Side-chain changes in a minibinder against a putative antidote protein

The surface covered by the binder was mostly helical, with aromatic and small nonpolar side chains lying among acidic residues, histidines and an arginine. It belonged to a putative addiction module antidote protein from Piscirickettsiaceae. The binder, an 89-residue miniprotein, faced it with its third and fourth helices and the loop between them.

Target sequence: MKTKPYNPFDHLLNRDEISEYLTAAIEDDDPTVFITALGHVIRHKGVAATAKESGLNRESLYKFISGKTKPQWNTVSKLTHSMGVKLTASM

Starting binder: GKNSISPEEKAKLYELMVDAVENKGSEEDIEEIWKEIEEIMDKSNLSEEIKKKITNMFKILKGLAKNPKRSPSLLEFPKEEFVDIVLNQ

Here is the predicted structure of the unmutated complex.
Amino acid sequence: MKTKPYNPFDHLLNRDEISEYLTAAIEDDDPTVFITALGHVIRHKGVAATAKESGLNRESLYKFISGKTKPQWNTVSKLTHSMGVKLTASM
Amino acid sequence: GKNSISPEEKAKLYELMVDAVENKGSEEDIEEIWKEIEEIMDKSNLSEEIKKKITNMFKILKGLAKNPKRSPSLLEFPKEEFVDIVLNQ
């Protein structure tokens, strides 16, 4: 019988859950909160799968997850589009 | 650096995050827990980078708390990263 170390990011996130998570994170005035949450989703889905789905290369995704560079808008746009996330402006 | 927070501070931060995830359902209750976390951080030797990471984890949790119909599994992501960050201090 095989055993694996526990990984808290092994939980499966469906499209509705991804949208819910990112919506919760965008509520804060600080955009780094949303960027952090997006990084969680990328790590959960896997960098390779995310690159394939979004058309971004792995280097760009690793830079994004690191938080050491300011994210480019087109990177954020491609990520959210590929995940099927609909972000609605609220009043 | 090493020993940026005491074992007592680690234990309290852990308890507060667990309480926020497992025992509080309202945004108001979570804000009270945040004030306790913030007080510990302000008195600590934690770097500003680490304080920012902890703050961002809690802000995600706070946003999730605004939707009482949220999927419960979503709380595990900010909780687990918060705990991991704290344990590595």

All structures and outcomes were inferred from computational predictions, and none was measured. Each variant was made from the best design so far, called the template, and compared with it. All changes were in the binder.

The first variant changed Lys59 to Asn and Asn67 to Lys, and predicted binding was greatly reduced. In helix 3, Lys59 had formed a salt bridge with target Asp28 and rested against target Val33, whereas loop residue Asn67 had only grazed target Glu20. The variant could not be placed reliably on the target. Asparagine lacks lysine's charge and reach, a plausible cost beside an aspartate, but the two changes were not separated.

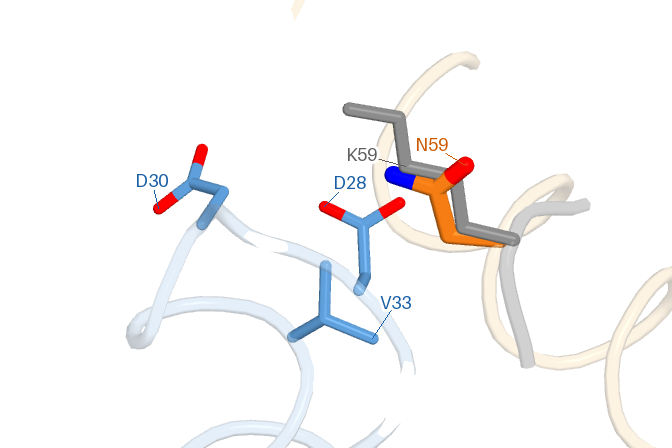
Lys59 to Asn, overlaid on the template's pose, with the old side chain gray, the new one orange and target Asp28, Asp30 and Val33 blue. Only one of the repeated predictions is pictured each time, with dashes for its possible hydrogen bonds; only those that persist from model to model count as bonds in the text.

Changing Lys52 to Tyr and Leu74 to Asn was predicted to impair binding. Leu74, in helix 4, had nestled among target Leu13, Glu17, Glu20 and Tyr21, where the polar asparagine made no lasting contact. In helix 3, position 52 traded a salt bridge with target Asp30 for packing and a hydrogen bond with target Thr32. The binder also shifted, losing the Lys59 salt bridge and gaining one between its Arg70 and target Glu27. The new contacts apparently did not repay the losses.

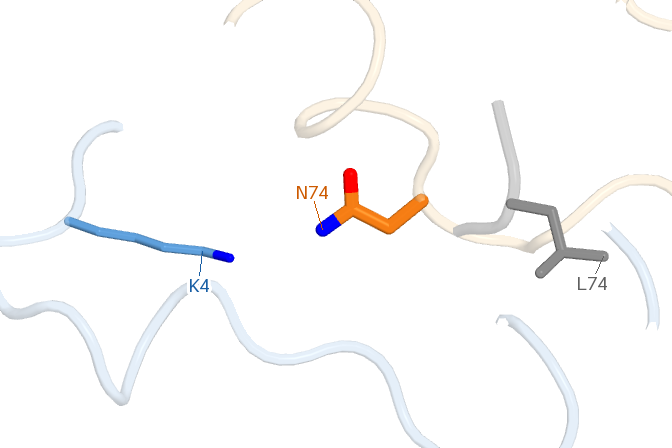
Leu74 to Asn, with the template overlaid on the new pose and target Lys4 drawn.

The next variant, Leu74 to Lys with Glu80 to Ala, underperformed in silico. Neither new side chain engaged the target consistently, so the leucine's contacts disappeared along with that of Glu80 with target Pro8. Binder Pro78 also came away from target Tyr21. Although acidic target residues lay nearby, lysine formed no stable salt bridge, suggesting that this site valued nonpolar packing over complementary charge.

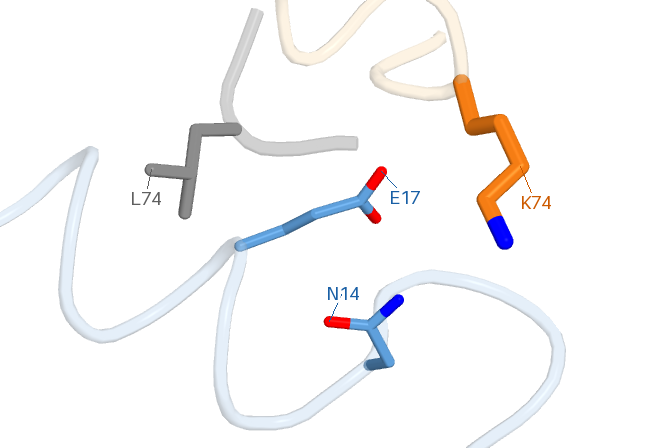
Leu74 to Lys near target Asn14 and Glu17, with the template overlaid on the new pose.

With Lys59 to Asn and Arg70 to Leu, the design was expected to be a much weaker binder. Arg70, in the loop, had only brushed target Glu20, and no dependable arrangement emerged from which to read new contacts. Both variants carrying Asn59 had now fared very poorly, which pointed to the lysine's contacts with target Asp28 and Val33 without proving their importance.

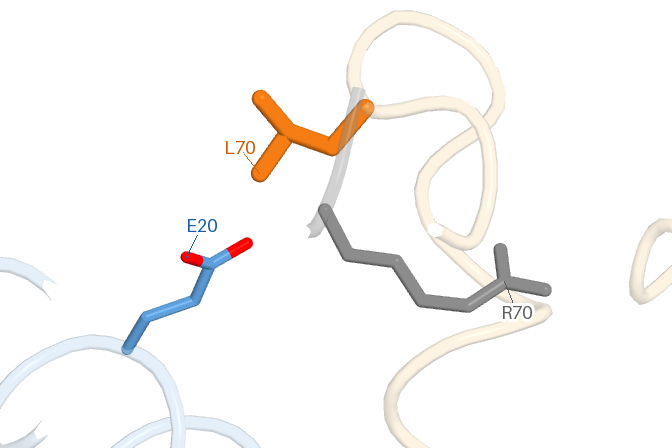
Arg70 to Leu beside target Glu20, with the variant overlaid on the template's pose.

Changing Glu76 to Gln and Glu81 to Asp, both in helix 4, left predicted binding essentially unchanged. Asp81 preserved the glutamate's salt bridge with target Arg43 and its packing against target His40, and added a hydrogen bond to that histidine, while binder Met57 lost contact with it. Position 76 went from no regular contact to skimming target Pro8 and Phe9. A shorter acid thus seemed adequate at position 81, but neither change was kept.

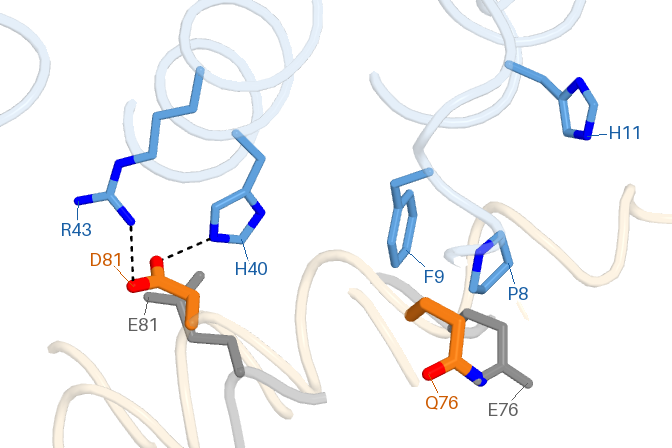
Glu81 to Asp and Glu76 to Gln, with target Pro8, Phe9, His11, His40 and Arg43.

Lys66 to Tyr together with Phe77 to Glu was predicted to diminish binding. The Phe77 ring, in helix 4, had lain against target Phe9, Leu13, Tyr21 and His44. In a shifted pose, glutamate instead formed a salt bridge with target Arg43 and a hydrogen bond with His44, abandoning the other three residues. Binder position 66 lost only a faint contact with target Glu27. The polar gains were probably a poor exchange for an aromatic ring covering nonpolar surface.

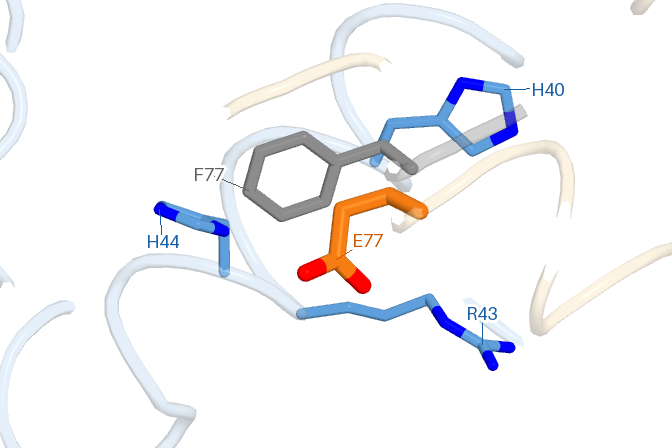
Phe77 to Glu among target His40, Arg43 and His44, with the template overlaid on the new pose.

When Phe77 was changed to Tyr and Glu81 to Thr, predicted binding was reduced. Tyrosine retained most of the ring's contacts and hydrogen-bonded to target His44, but no longer met target Phe9. Threonine still lay against target His40 but, being neutral, could not form the salt bridge with Arg43. Either the added hydroxyl or the missing charge could have been responsible.

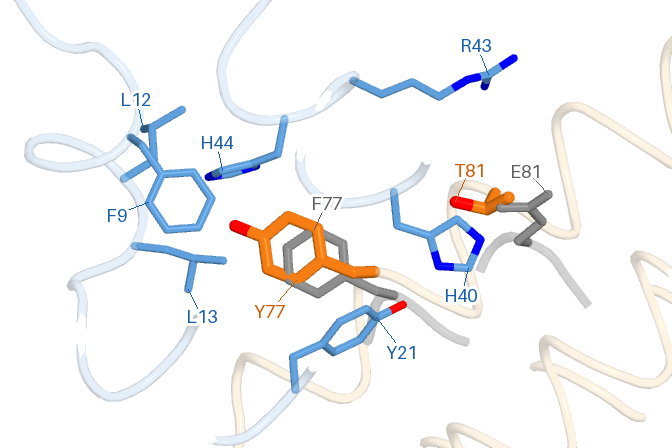
Phe77 to Tyr and Glu81 to Thr, with target residues including Phe9, Tyr21, His40, Arg43 and His44.

A variant combining Lys52 to Arg and Glu76 to Gln roughly matched the template in silico. Arginine gave up the salt bridge with target Asp30 and made only glancing contact with target Gly67, while Gln76 settled against target Phe9. That salt bridge appeared dispensable, unless the glutamine's packing made up for it.

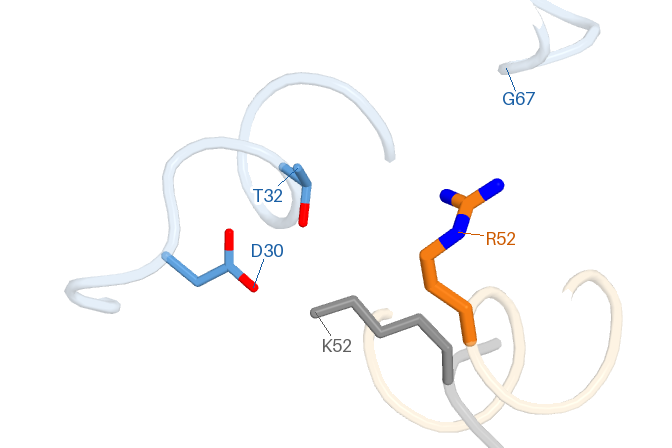
Lys52 to Arg, with target Asp30, Thr32 and Gly67.

Changing Lys69 to Ala and Leu75 to Val was predicted to impair binding severely. Loop residue Lys69 had scarcely reached target Glu20, and Leu75 in helix 4 had no persistent target contact, yet the variant had no reliable placement. The contacts did not explain this. Valine is smaller than leucine and less suited to helices, so an effect on the binder's own structure was possible.

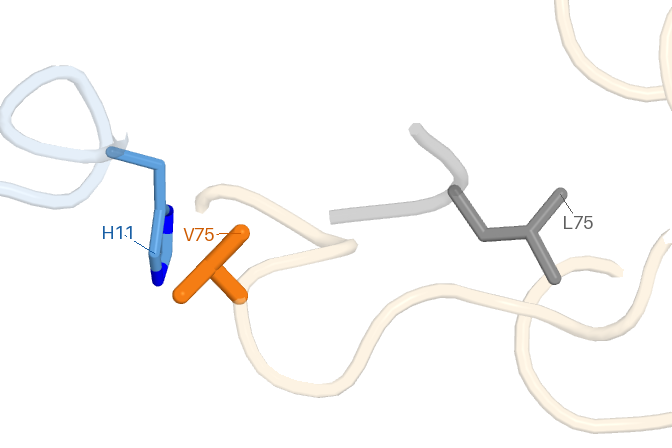
Leu75 to Val, with the variant overlaid on the template's pose and target His11 drawn.

The pairing of Ile60 to Met with Glu80 to Gln underperformed by a wide margin in silico. Ile60, in helix 3, had fitted against target Tyr21 and Ala37, and Glu80 against target Pro8. The variant's position was too uncertain to assign contacts. Methionine is nonpolar but longer and more flexible than isoleucine, so the site may have required a particular shape, although losing the charge at position 80 could also have contributed.

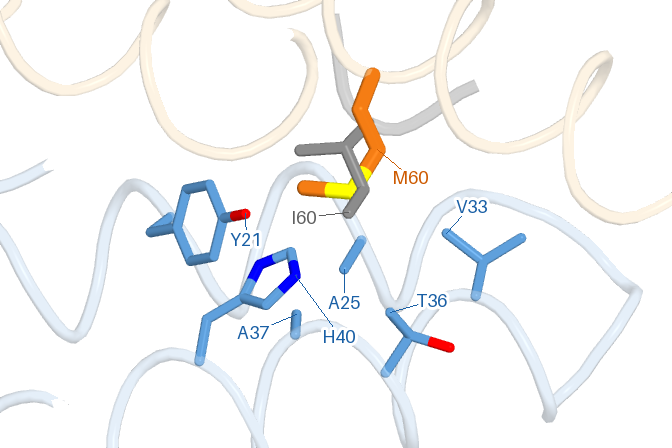
Ile60 to Met, with target Tyr21, Ala25, Val33, Thr36, Ala37 and His40.

Changing Met57 to Thr and Asp84 to Glu was predicted to improve binding. In helix 3, methionine had simply leaned on target His40, whereas threonine both touched the ring and hydrogen-bonded to it. In helix 4, Asp84 had lacked a regular partner, but glutamate, one methylene longer, reached target Arg43 to form a salt bridge. Either or both of these polar contacts could account for the gain. This variant replaced the starting design as the template.

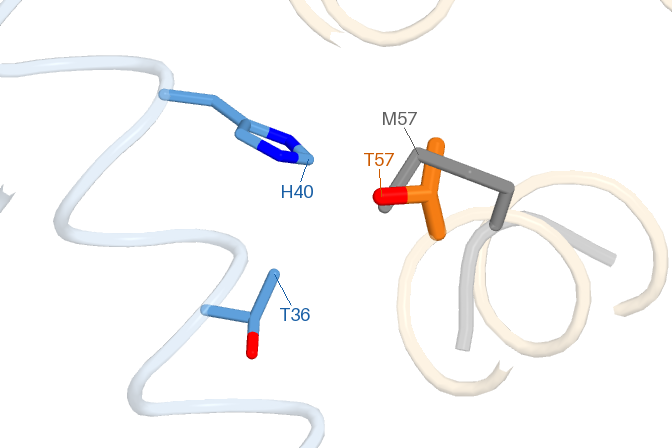
Met57 to Thr beside target Thr36 and His40.

On this template, Glu49 to Asp with Asn67 to Gly gave a design expected to be a weaker binder. Glu49, in helix 3, had lain against target Lys68, and Asn67 had, in the new template, hydrogen-bonded to target Glu20. Both contacts vanished, as did the hydrogen bond from binder Thr57 to target His40. Besides removing a side chain, glycine may have loosened the loop.

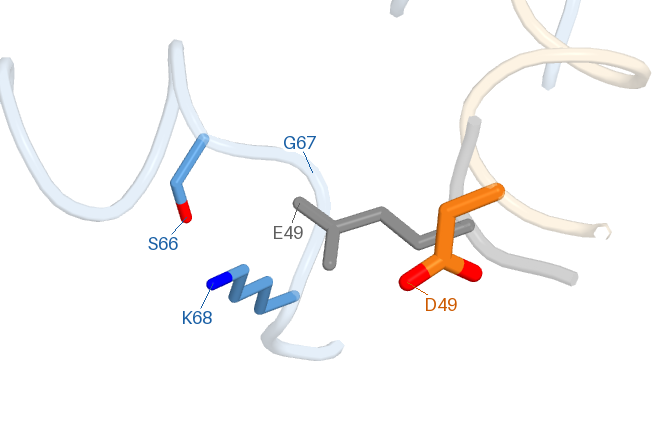
Glu49 to Asp near target Ser66, Gly67 and Lys68.

After the changes Glu49 to Ala and Leu74 to Ile, predicted binding was sharply reduced. In the template, Glu49 had met target Lys68 and Leu74 had met target Glu17, Glu20 and Tyr21, but the variant yielded no trustworthy pose. Isoleucine branches closer to the backbone than leucine, so if position 74 was responsible, nonpolar character alone was not enough there.

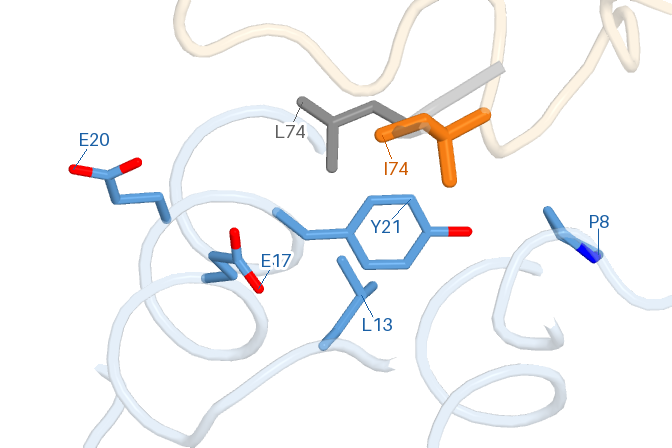
Leu74 to Ile, with target Pro8, Leu13, Glu17, Glu20 and Tyr21.

Lys66 to Val combined with Pro78 to Arg was predicted to diminish binding greatly. The compact proline in helix 4 had sat against target Tyr21, which the long, charged arginine hardly touched. Valine lost the lysine's marginal contact with target Glu27, and the hydrogen bond from binder Thr57 to target His40 also disappeared. Poorer packing around the tyrosine was a reasonable explanation, though valine might also have unsettled helix 3.

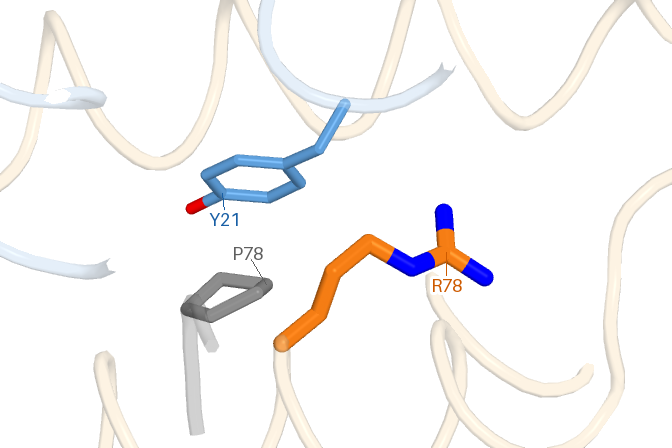
Pro78 to Arg beside target Tyr21.

With Glu49 to Asp and Lys53 to Glu, predicted binding was about the same as the template's. Lys53, in helix 3, had hydrogen-bonded to the backbone of target Ser66, whereas glutamate merely grazed target Thr36. Asp49 again lost target Lys68, while binder Phe77 gained contact with target Phe9. The links to the target loop around Lys68 seemed to matter little, making Gly67 the likelier cause of the earlier decline with Asp49. The template was retained.

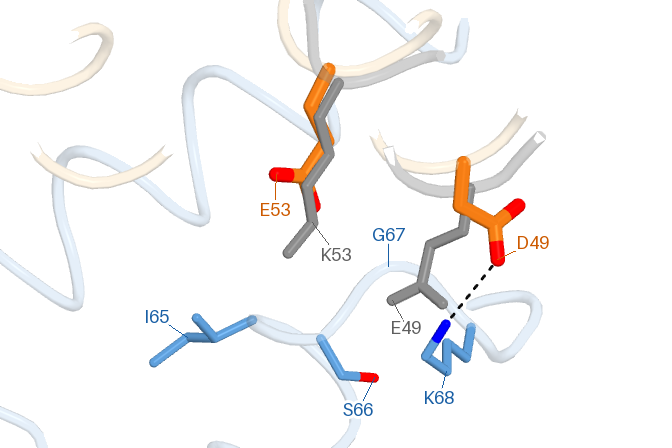
Lys53 to Glu and Glu49 to Asp, with target Ile65, Ser66, Gly67 and Lys68.

A variant carrying Lys53 to Arg and Gly63 to Gln outperformed the template in silico. Gly63, in helix 3, had made minimal contact with target Ala24, whereas glutamine lay against both Ala24 and Glu27 of the target. Arg53 gave up the backbone hydrogen bond and sat near target Arg43, a normally unfavorable meeting of like charges. Binder Glu80 also gained contact with target His40's neighbor in the helix, His44. Glutamine, which added packing and suits a helix better than glycine, was the more plausible contributor, but neither change was tested alone. Both were kept.

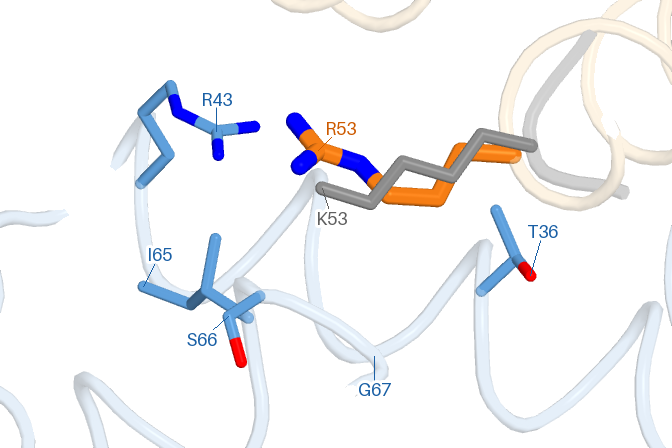
Lys53 to Arg, with target Thr36, Arg43, Ile65, Ser66 and Gly67.

This was the best design overall, carrying Lys53 to Arg, Met57 to Thr, Gly63 to Gln and Asp84 to Glu. Its interface was modelled with confidence, and it was expected to be a far stronger binder than the starting design.

Final binder: GKNSISPEEKAKLYELMVDAVENKGSEEDIEEIWKEIEEIMDKSNLSEEIKKRITNTFKILKQLAKNPKRSPSLLEFPKEEFVEIVLNQ

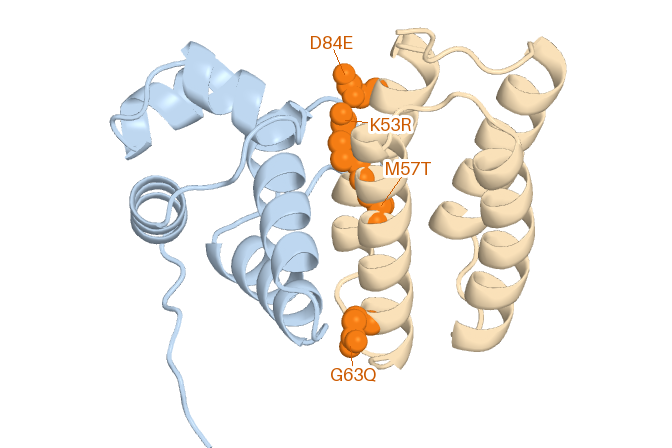
The final complex, with the target pale blue, the binder pale orange and side chains that differ from the start as orange spheres.

Overall, the predictions favored a closely fitted nonpolar group around target Tyr21, made of binder Ile60, Leu64, Leu74, Phe77 and Pro78. Around it, they favored Lys59 beside target Asp28 and Val33, a small hydrogen-bonding residue at position 57 facing target His40, acids at positions 81 and 84 within reach of target Arg43, and Gln63, introduced with Arg53, over target Ala24 and Glu27. Binder Asn56, Ser71 and Ser73 supplied further hydrogen bonds but, like Leu64, were never varied.

The predictions argued against polar or charged replacements in the nonpolar group, against even conservative substitutions at positions 60 and 74, and against Asn59, Gly67 or the pairing of Ala69 with Val75 in the binder. Because changes always came in pairs, these preferences remained inferences. The favored designs left the nonpolar group intact and added contacts around it.